The binder covered a patch of helices and loops on a bacterial HEPN domain-containing protein, where lysine, arginine and histidine side chains lay beside two tyrosines. Every structure and outcome here was computed, and nothing came from a binding measurement.

Target: MKAFQEFIDKGLIRKEKIDFSQVVRVLAKAQRSAKSAKVLFADGDFEGSYQLAYEAMLLSGRALIFSHGFKPRAAGSHKITIGFVEKVLGKEETILVFKFDKMRKNRHYLIYGAGLSISETEAKNAISSAKEFVSEIEKLVQKKNPQKKLFQY

Starting minibinder: GVIEEFEAEIRRLRRAARENINSLAGLKAVMDRIIDLLQDIEDVLQEAEAEGGEEGEDIARNSRRLIRIVGRLFRFVEARIAELEAELQ

Modelled complex:
């Protein structure tokens, strides 16, 4: 049982009191970003769509970290989030984690680079991957929810 | 502190880029590290802006400066990778 202890020992995450309402709010933000990615895609903004799809994945990964009672270090938080998700999802979701990391790198080429563009197909695939990723994270987070029945008015 | 750590990594990355100037694989590895550093600085910038105050503003100013510096290094390495890839054609 060393998966998260290694992250703690390296100073990548620290223990934090679980606030499950915060976890739900961050997941809601992830879902909104995924929906906005679809709106931008329909408008032909494939680069913006790609970036919002990545944001959805990142936010859901952070919600997963919070649901386990941790907070990532600010410096390196994107890679820490990806590594944490990889540990939780395991080998069964290696493709989703690989896509997550690939999108992390490609996003910076869009921001800082001179010539990368995102095709319609790439944006569509990014949206699909983000939806699948967020859905998998939601399932795992709900298993950790101490109140499985929510009473909302 | 964290700004000094970033400055040290920038120096290491400049050195690595020079040492690997004719190595496609080496420059791609340097690019991965540049991306990691940019994300780290961006995260620190966002936190500093949220906290504010004199210390927060100082960190934010330095973070913005370092992002510009690393952004120039990113474009240099990107262009050199493209040159090397063209030579393989």
């Amino acid at each position: 049982m060393k998966a998260f202890q290694e992250f703690i020992d390296k100073g990548l995450i620290r223990k934090e009191k679980i606030d499950f309402s915060q976890v739900v709010r961050v997941l809601a933000k992830a879902q909104r970003s995924a929906k906005s990615a679809k709106v931008l895609f329909a408008d032909g903004d494939f680069e913006g769509s790609y970036q919002l799809a990545y944001e959805a994945m990142l936010l859901s990964g952070r919600a997963l970290i919070f649901s386990h009672g941790f907070k990532p270090r600010a410096a390196g938080s994107h890679k820490i989030t990806i590594g944490f998700v990889e540990k939780v999802l395991g080998k069964e979701e290696t493709i989703l984690v690989f896509k997550f990391d690939k999108m992390r790198k490609n996003r910076h080429y869009l921001i800082y680079g001179a010539g990368l563009s995102i095709s319609e197909t790439e944006a569509k695939n990014a949206i699909s991957s983000a939806k699948e990723f967020v859905s998998e994270i939601e399932k795992l987070v709900q298993k950790k929810n101490p109140q499985k029945k929510l009473f909302q008015y | 502190g964290v700004i000094e750590e970033f400055e040290a990594e920038i120096r290491r990355l400049r050195r690595a880029a020079r040492e690997n100037i004719n190595s496609l694989a080496g420059l791609k590895a340097v690019m991965d590290r540049i991306i990691d550093l940019l994300q780290d600085i961006e995260d620190v910038l966002q936190e500093a802006e949220a906290e504010g105050g004199e210390e927060g503003e100082d960190i934010a100013r330095n973070s913005r400066r370092l992002i510009r510096i690393v952004g120039r290094l990113f474009r240099f390495v990107e262009a050199r990778i493209a040159e090397l890839e063209a030579e393989l054609q």

Binder helix 2 faced the basic residues: Asp32 paired with target Lys105, Asp36 with target Lys79 and Arg104, and Gln39 hydrogen-bonded to target His78, Arg104 and His108. Helix 3 laid Phe74 against target Tyr109, Tyr112 and Gly113. All replacements were in the binder, each made on the current lead, initially this design.

## Step 1: Phe74

Glutamine in place of Phe74 ranked worse. No reliable pose emerged, but a flexible, polar amide probably covered the target's tyrosines less well than the phenyl ring had.

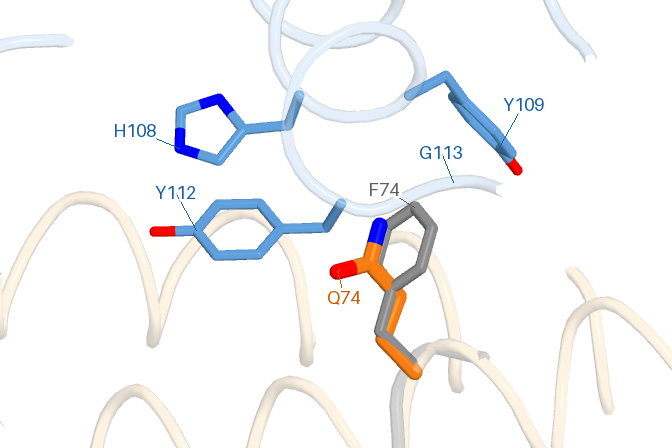
Glutamine (orange) in place of Phe74 (gray), laid onto the earlier pose, with target Tyr109 and Tyr112 (blue). Throughout, dashed lines are the polar contacts of just the one model drawn; the text follows the consensus of the predictions, so the two can differ.

## Step 2: Ile35, Gln39, Asp40

With tyrosine in place of Ile35, leucine in place of Gln39 and tryptophan in place of Asp40, predicted binding was far weaker. The variant could not be placed confidently. Leucine lacked Gln39's hydrogen-bonding groups, though either new ring might also have crowded the interface.

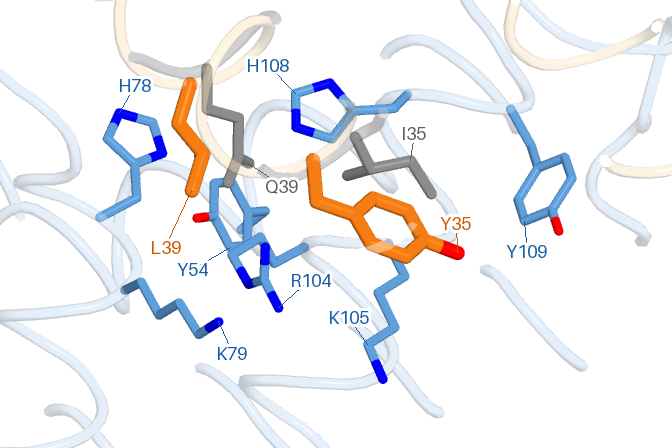
Leucine at 39 and tyrosine at 35, with target His78, Arg104 and His108.

## Step 3: Phe74

Isoleucine in place of Phe74 scored below the current lead. Its pose was uncertain, but the result suggested that hydrophobicity alone was insufficient against the target's tyrosines.

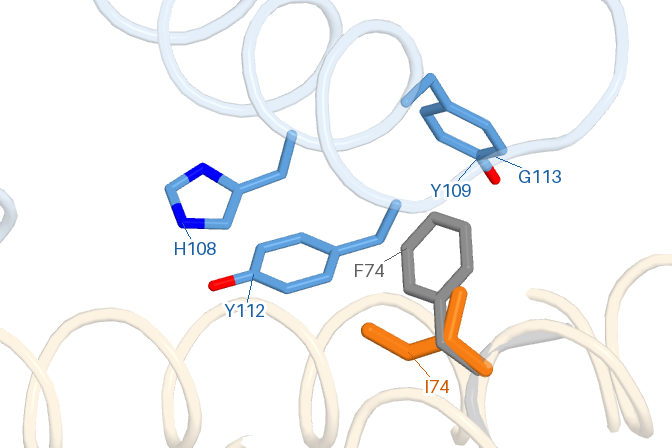
Isoleucine at 74, laid onto the earlier pose, with target Tyr109 and Tyr112.

## Step 4: Ile35, Asp40, Phe74

Leucine in place of Ile35, glutamine in place of Asp40 and tyrosine in place of Phe74 ranked far worse. Ile35 had rested against target Lys105, His108 and Tyr109, and Asp40 had hydrogen-bonded to the target's Gly76 backbone. Without a dependable pose, the cause stayed unresolved.

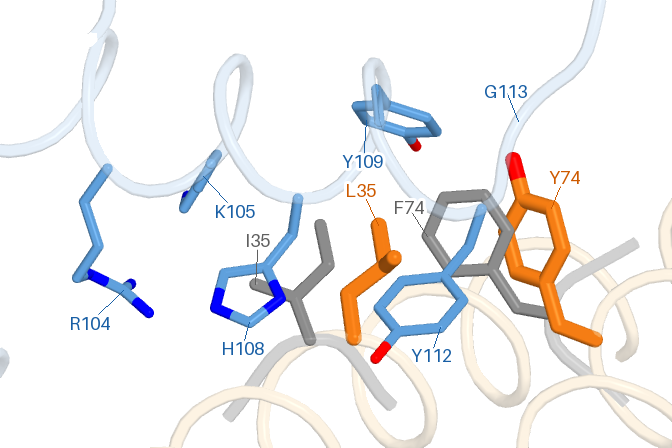
Tyrosine at 74 and leucine at 35, with target Lys105, Tyr109 and Tyr112.

## Step 5: Ile35, Glu42, Arg75

The modelled interaction got weaker with tyrosine in place of Ile35, serine in place of Glu42 and valine in place of Arg75. No clear pose formed. Serine was perhaps too short for Glu42's hydrogen bonds to target His108 and Tyr112, but its effect was not isolated.

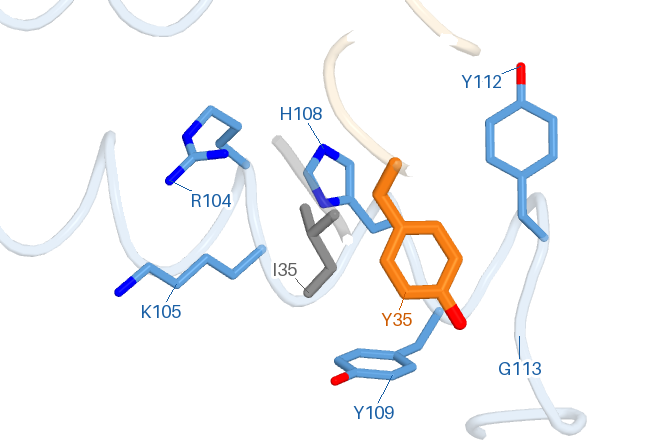
Tyrosine at 35, with target Lys105, His108 and Tyr109.

## Step 6: Gln39, Gln46

Aspartate in place of Gln39, with alanine in place of Gln46, ranked better and became the current lead. Asp39 kept the hydrogen bond to target His108 and formed salt bridges, impossible for neutral glutamine, with target Arg104 and Arg107. Binder Glu42 traded its bond to target His108 for a bridge to Arg107. Position 46 made no lasting contact, so charge pairing was the likelier explanation, though untested alone.

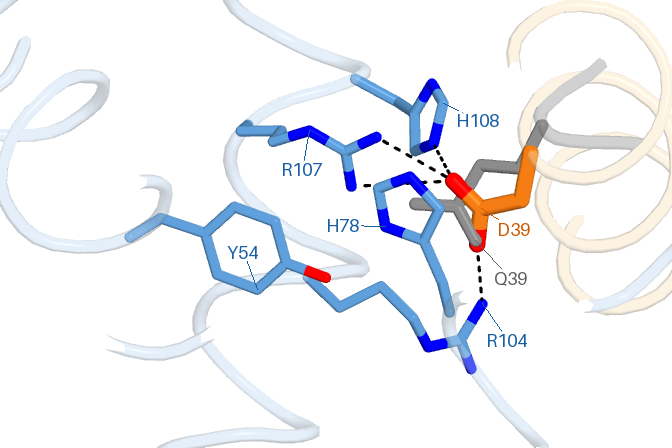
Aspartate at 39, with target Arg104, Arg107 and His108.

## Step 7: Asp32, Asp36, Asp43

Tyrosine in place of Asp32, glutamine in place of Asp36 and tyrosine in place of Asp43 scored far below the current lead. The pose was unresolved. Removing three carboxylates probably cost Asp36's salt bridges and the one between Asp43 and target Arg62.

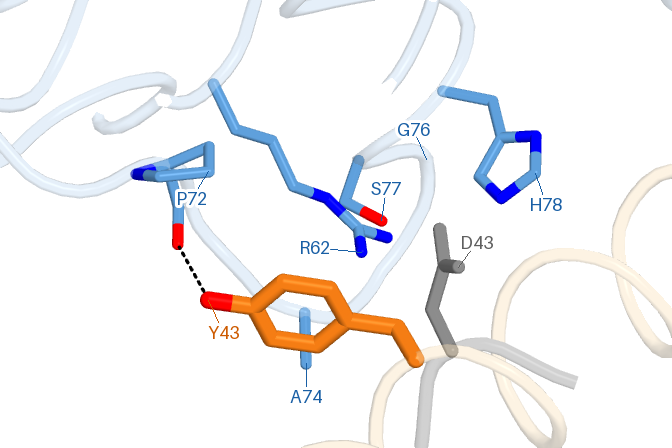
Tyrosine at 43, with target Arg62, Ser77 and His78.

## Step 8: Asp39, Phe74

Predicted binding was far weaker with phenylalanine in place of Asp39 and tryptophan in place of Phe74. No trustworthy pose remained. Phenylalanine could not form salt bridges to the target's arginines, and tryptophan may have been too bulky.

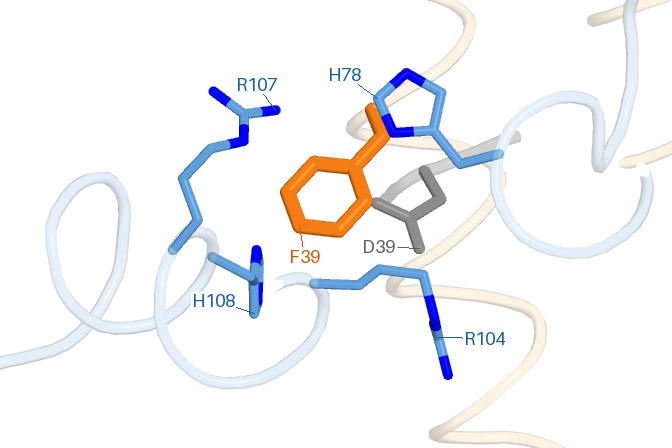
Phenylalanine at 39, with target Arg104 and Arg107.

## Step 9: Asp39, Asp43

Tyrosine in place of Asp39 and tryptophan in place of Asp43 ranked far worse. Placement was uncertain, plausibly because large neutral rings had displaced the small acids pairing with target Arg62, Arg104 and Arg107.

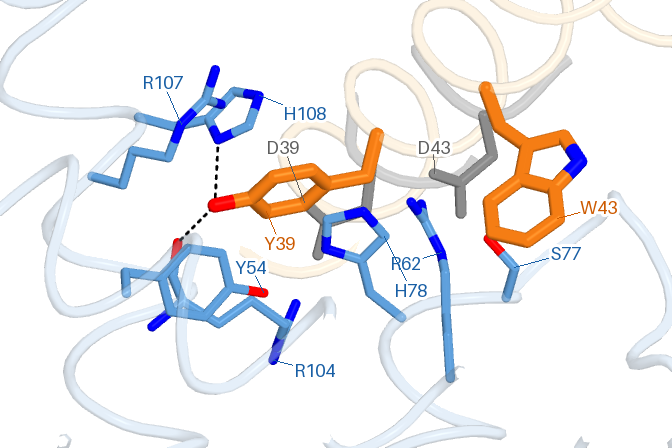
Tyrosine at 39 and tryptophan at 43, with target Arg62, Arg104 and Arg107.

## Step 10: Met31, Asp39

With phenylalanine in place of Met31 and asparagine in place of Asp39, the modelled interaction got weaker. Phe31 lay against target Tyr109, as methionine had. Asn39 hydrogen-bonded to target Arg107 and His108 but lost both salt bridges. That pointed to charge mattering at 39, even though binder Asp32 gained bridges to target Lys79 and Arg104.

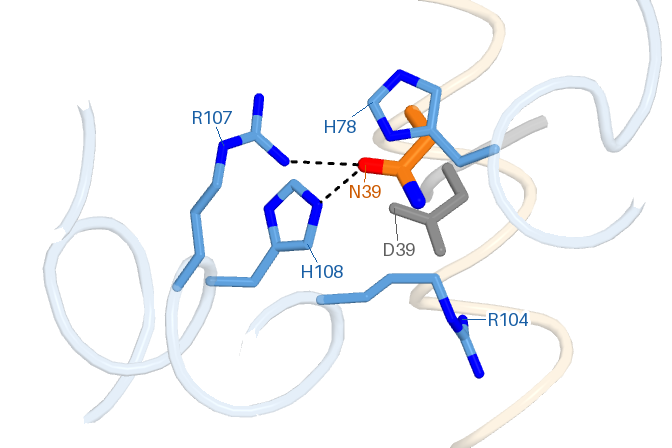
Asparagine at 39, with target Arg104, Arg107 and His108.

## Step 11: Ile35, Asp39, Phe74

Alanine in place of Ile35, glutamate in place of Asp39 and leucine in place of Phe74 scored far below the current lead. Charge was preserved, yet no convincing pose appeared. Reduced packing around target His108, the longer acid, or both could have been responsible.

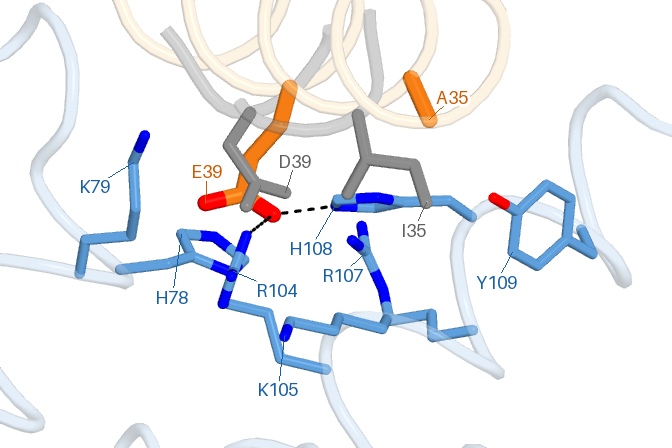
Glutamate at 39 and alanine at 35, with target Arg104, Lys105 and His108.

## Step 12: Asp43, Phe74

Glutamate in place of Asp43 and histidine in place of Phe74 ranked worse. Glu43 kept the bridge to target Arg62 but lost hydrogen bonds to Ser77 and His78, perhaps through excess length. The smaller His74 still met both target tyrosines, but no longer His108 or Gly113.

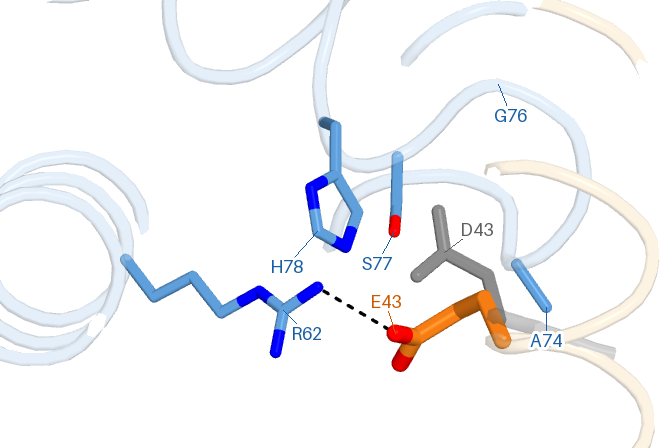
Glutamate at 43, with target Arg62, Ser77 and His78.

## Step 13: Asp32

Glutamate in place of Asp32 made predicted binding far stronger and was carried forward. In the outgoing lead, Asp32 had only grazed target Lys105, whereas Glu32 lay against it and formed a salt bridge. The extra methylene apparently supplied the reach. Binder Arg75 also settled against target Tyr112, while a few other contacts lapsed.

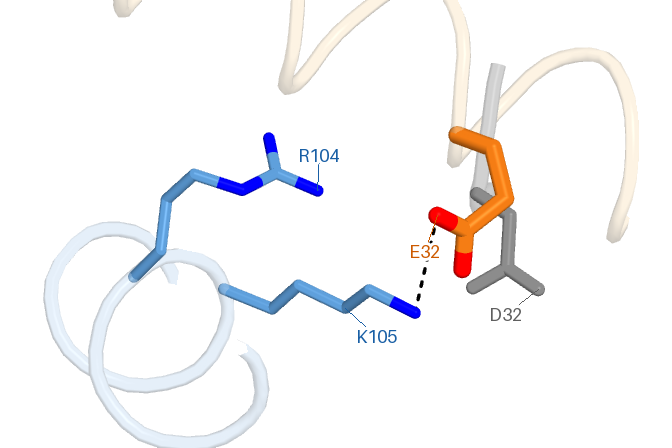
Glutamate at 32, with target Arg104 and Lys105.

## Step 14: Ala8, Ser63, Ala82

Glutamate in place of Ala8, threonine in place of Ser63 and arginine in place of Ala82 scored above the current lead, and all were kept. None of these positions had steadily touched the target, and only Arg82 now brushed it, at Ala114. The contacts did not explain the gain.

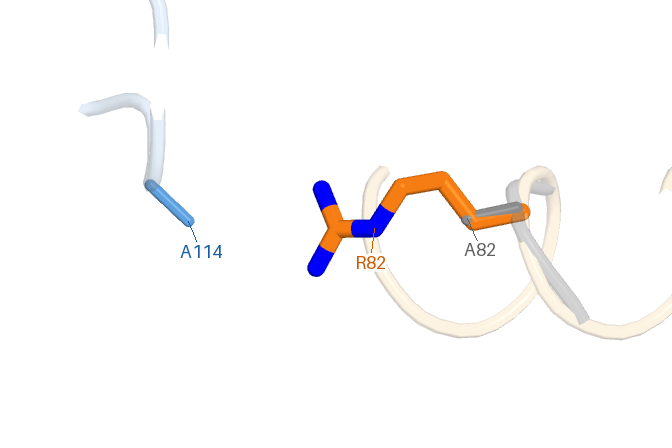
Arginine at 82, with target Ala114.

## Step 15: Glu32, Asp39, Leu66

The modelled interaction got far weaker with aspartate in place of Glu32, methionine in place of Asp39 and asparagine in place of Leu66. The pose was indeterminate, but shortening one acid and removing another probably sacrificed salt bridges. Leu66 had made no regular target contact.

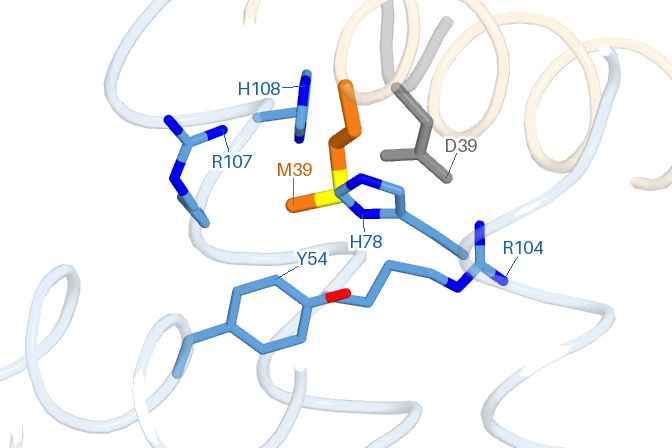
Methionine at 39, with target Arg104 and Arg107.

## What the predictions favored

The best design came from step 14 and ranked far better than the start. It carried Glu8, Glu32, Asp39, Ala46, Thr63 and Arg82, and its interface was confidently predicted.

Final minibinder: GVIEEFEEEIRRLRRAARENINSLAGLKAVMERIIDLLDDIEDVLAEAEAEGGEEGEDIARNTRRLIRIVGRLFRFVEARIRELEAELQ

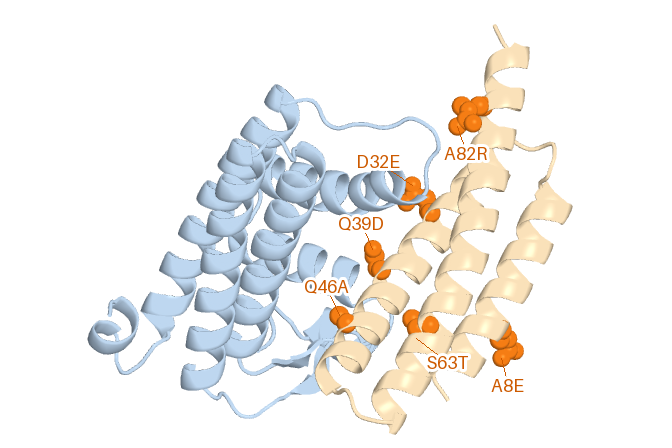
The final complex, with the target pale blue, the binder pale orange and side chains changed from the start as orange spheres.

The predictions favored acids along binder helix 2, matched to the target's basic residues: Glu32 to Lys105, Asp36 to Lys79 and Arg104, Asp39 to Arg104 and Arg107, Glu42 to Arg107, and Asp43 to Arg62. Length appeared to matter too, with glutamate preferred at 32 and, judging only from combined replacements, aspartate at 39 and 43.

Alongside them, binder Ile35, Leu38, Ile67 and Phe74 supplied nonpolar packing around target His108, Tyr109 and Tyr112, and no alternative tried at 74 matched phenylalanine. The predictions argued against giving up that ring, neutralizing the central acids, or putting bulky aromatics in their place.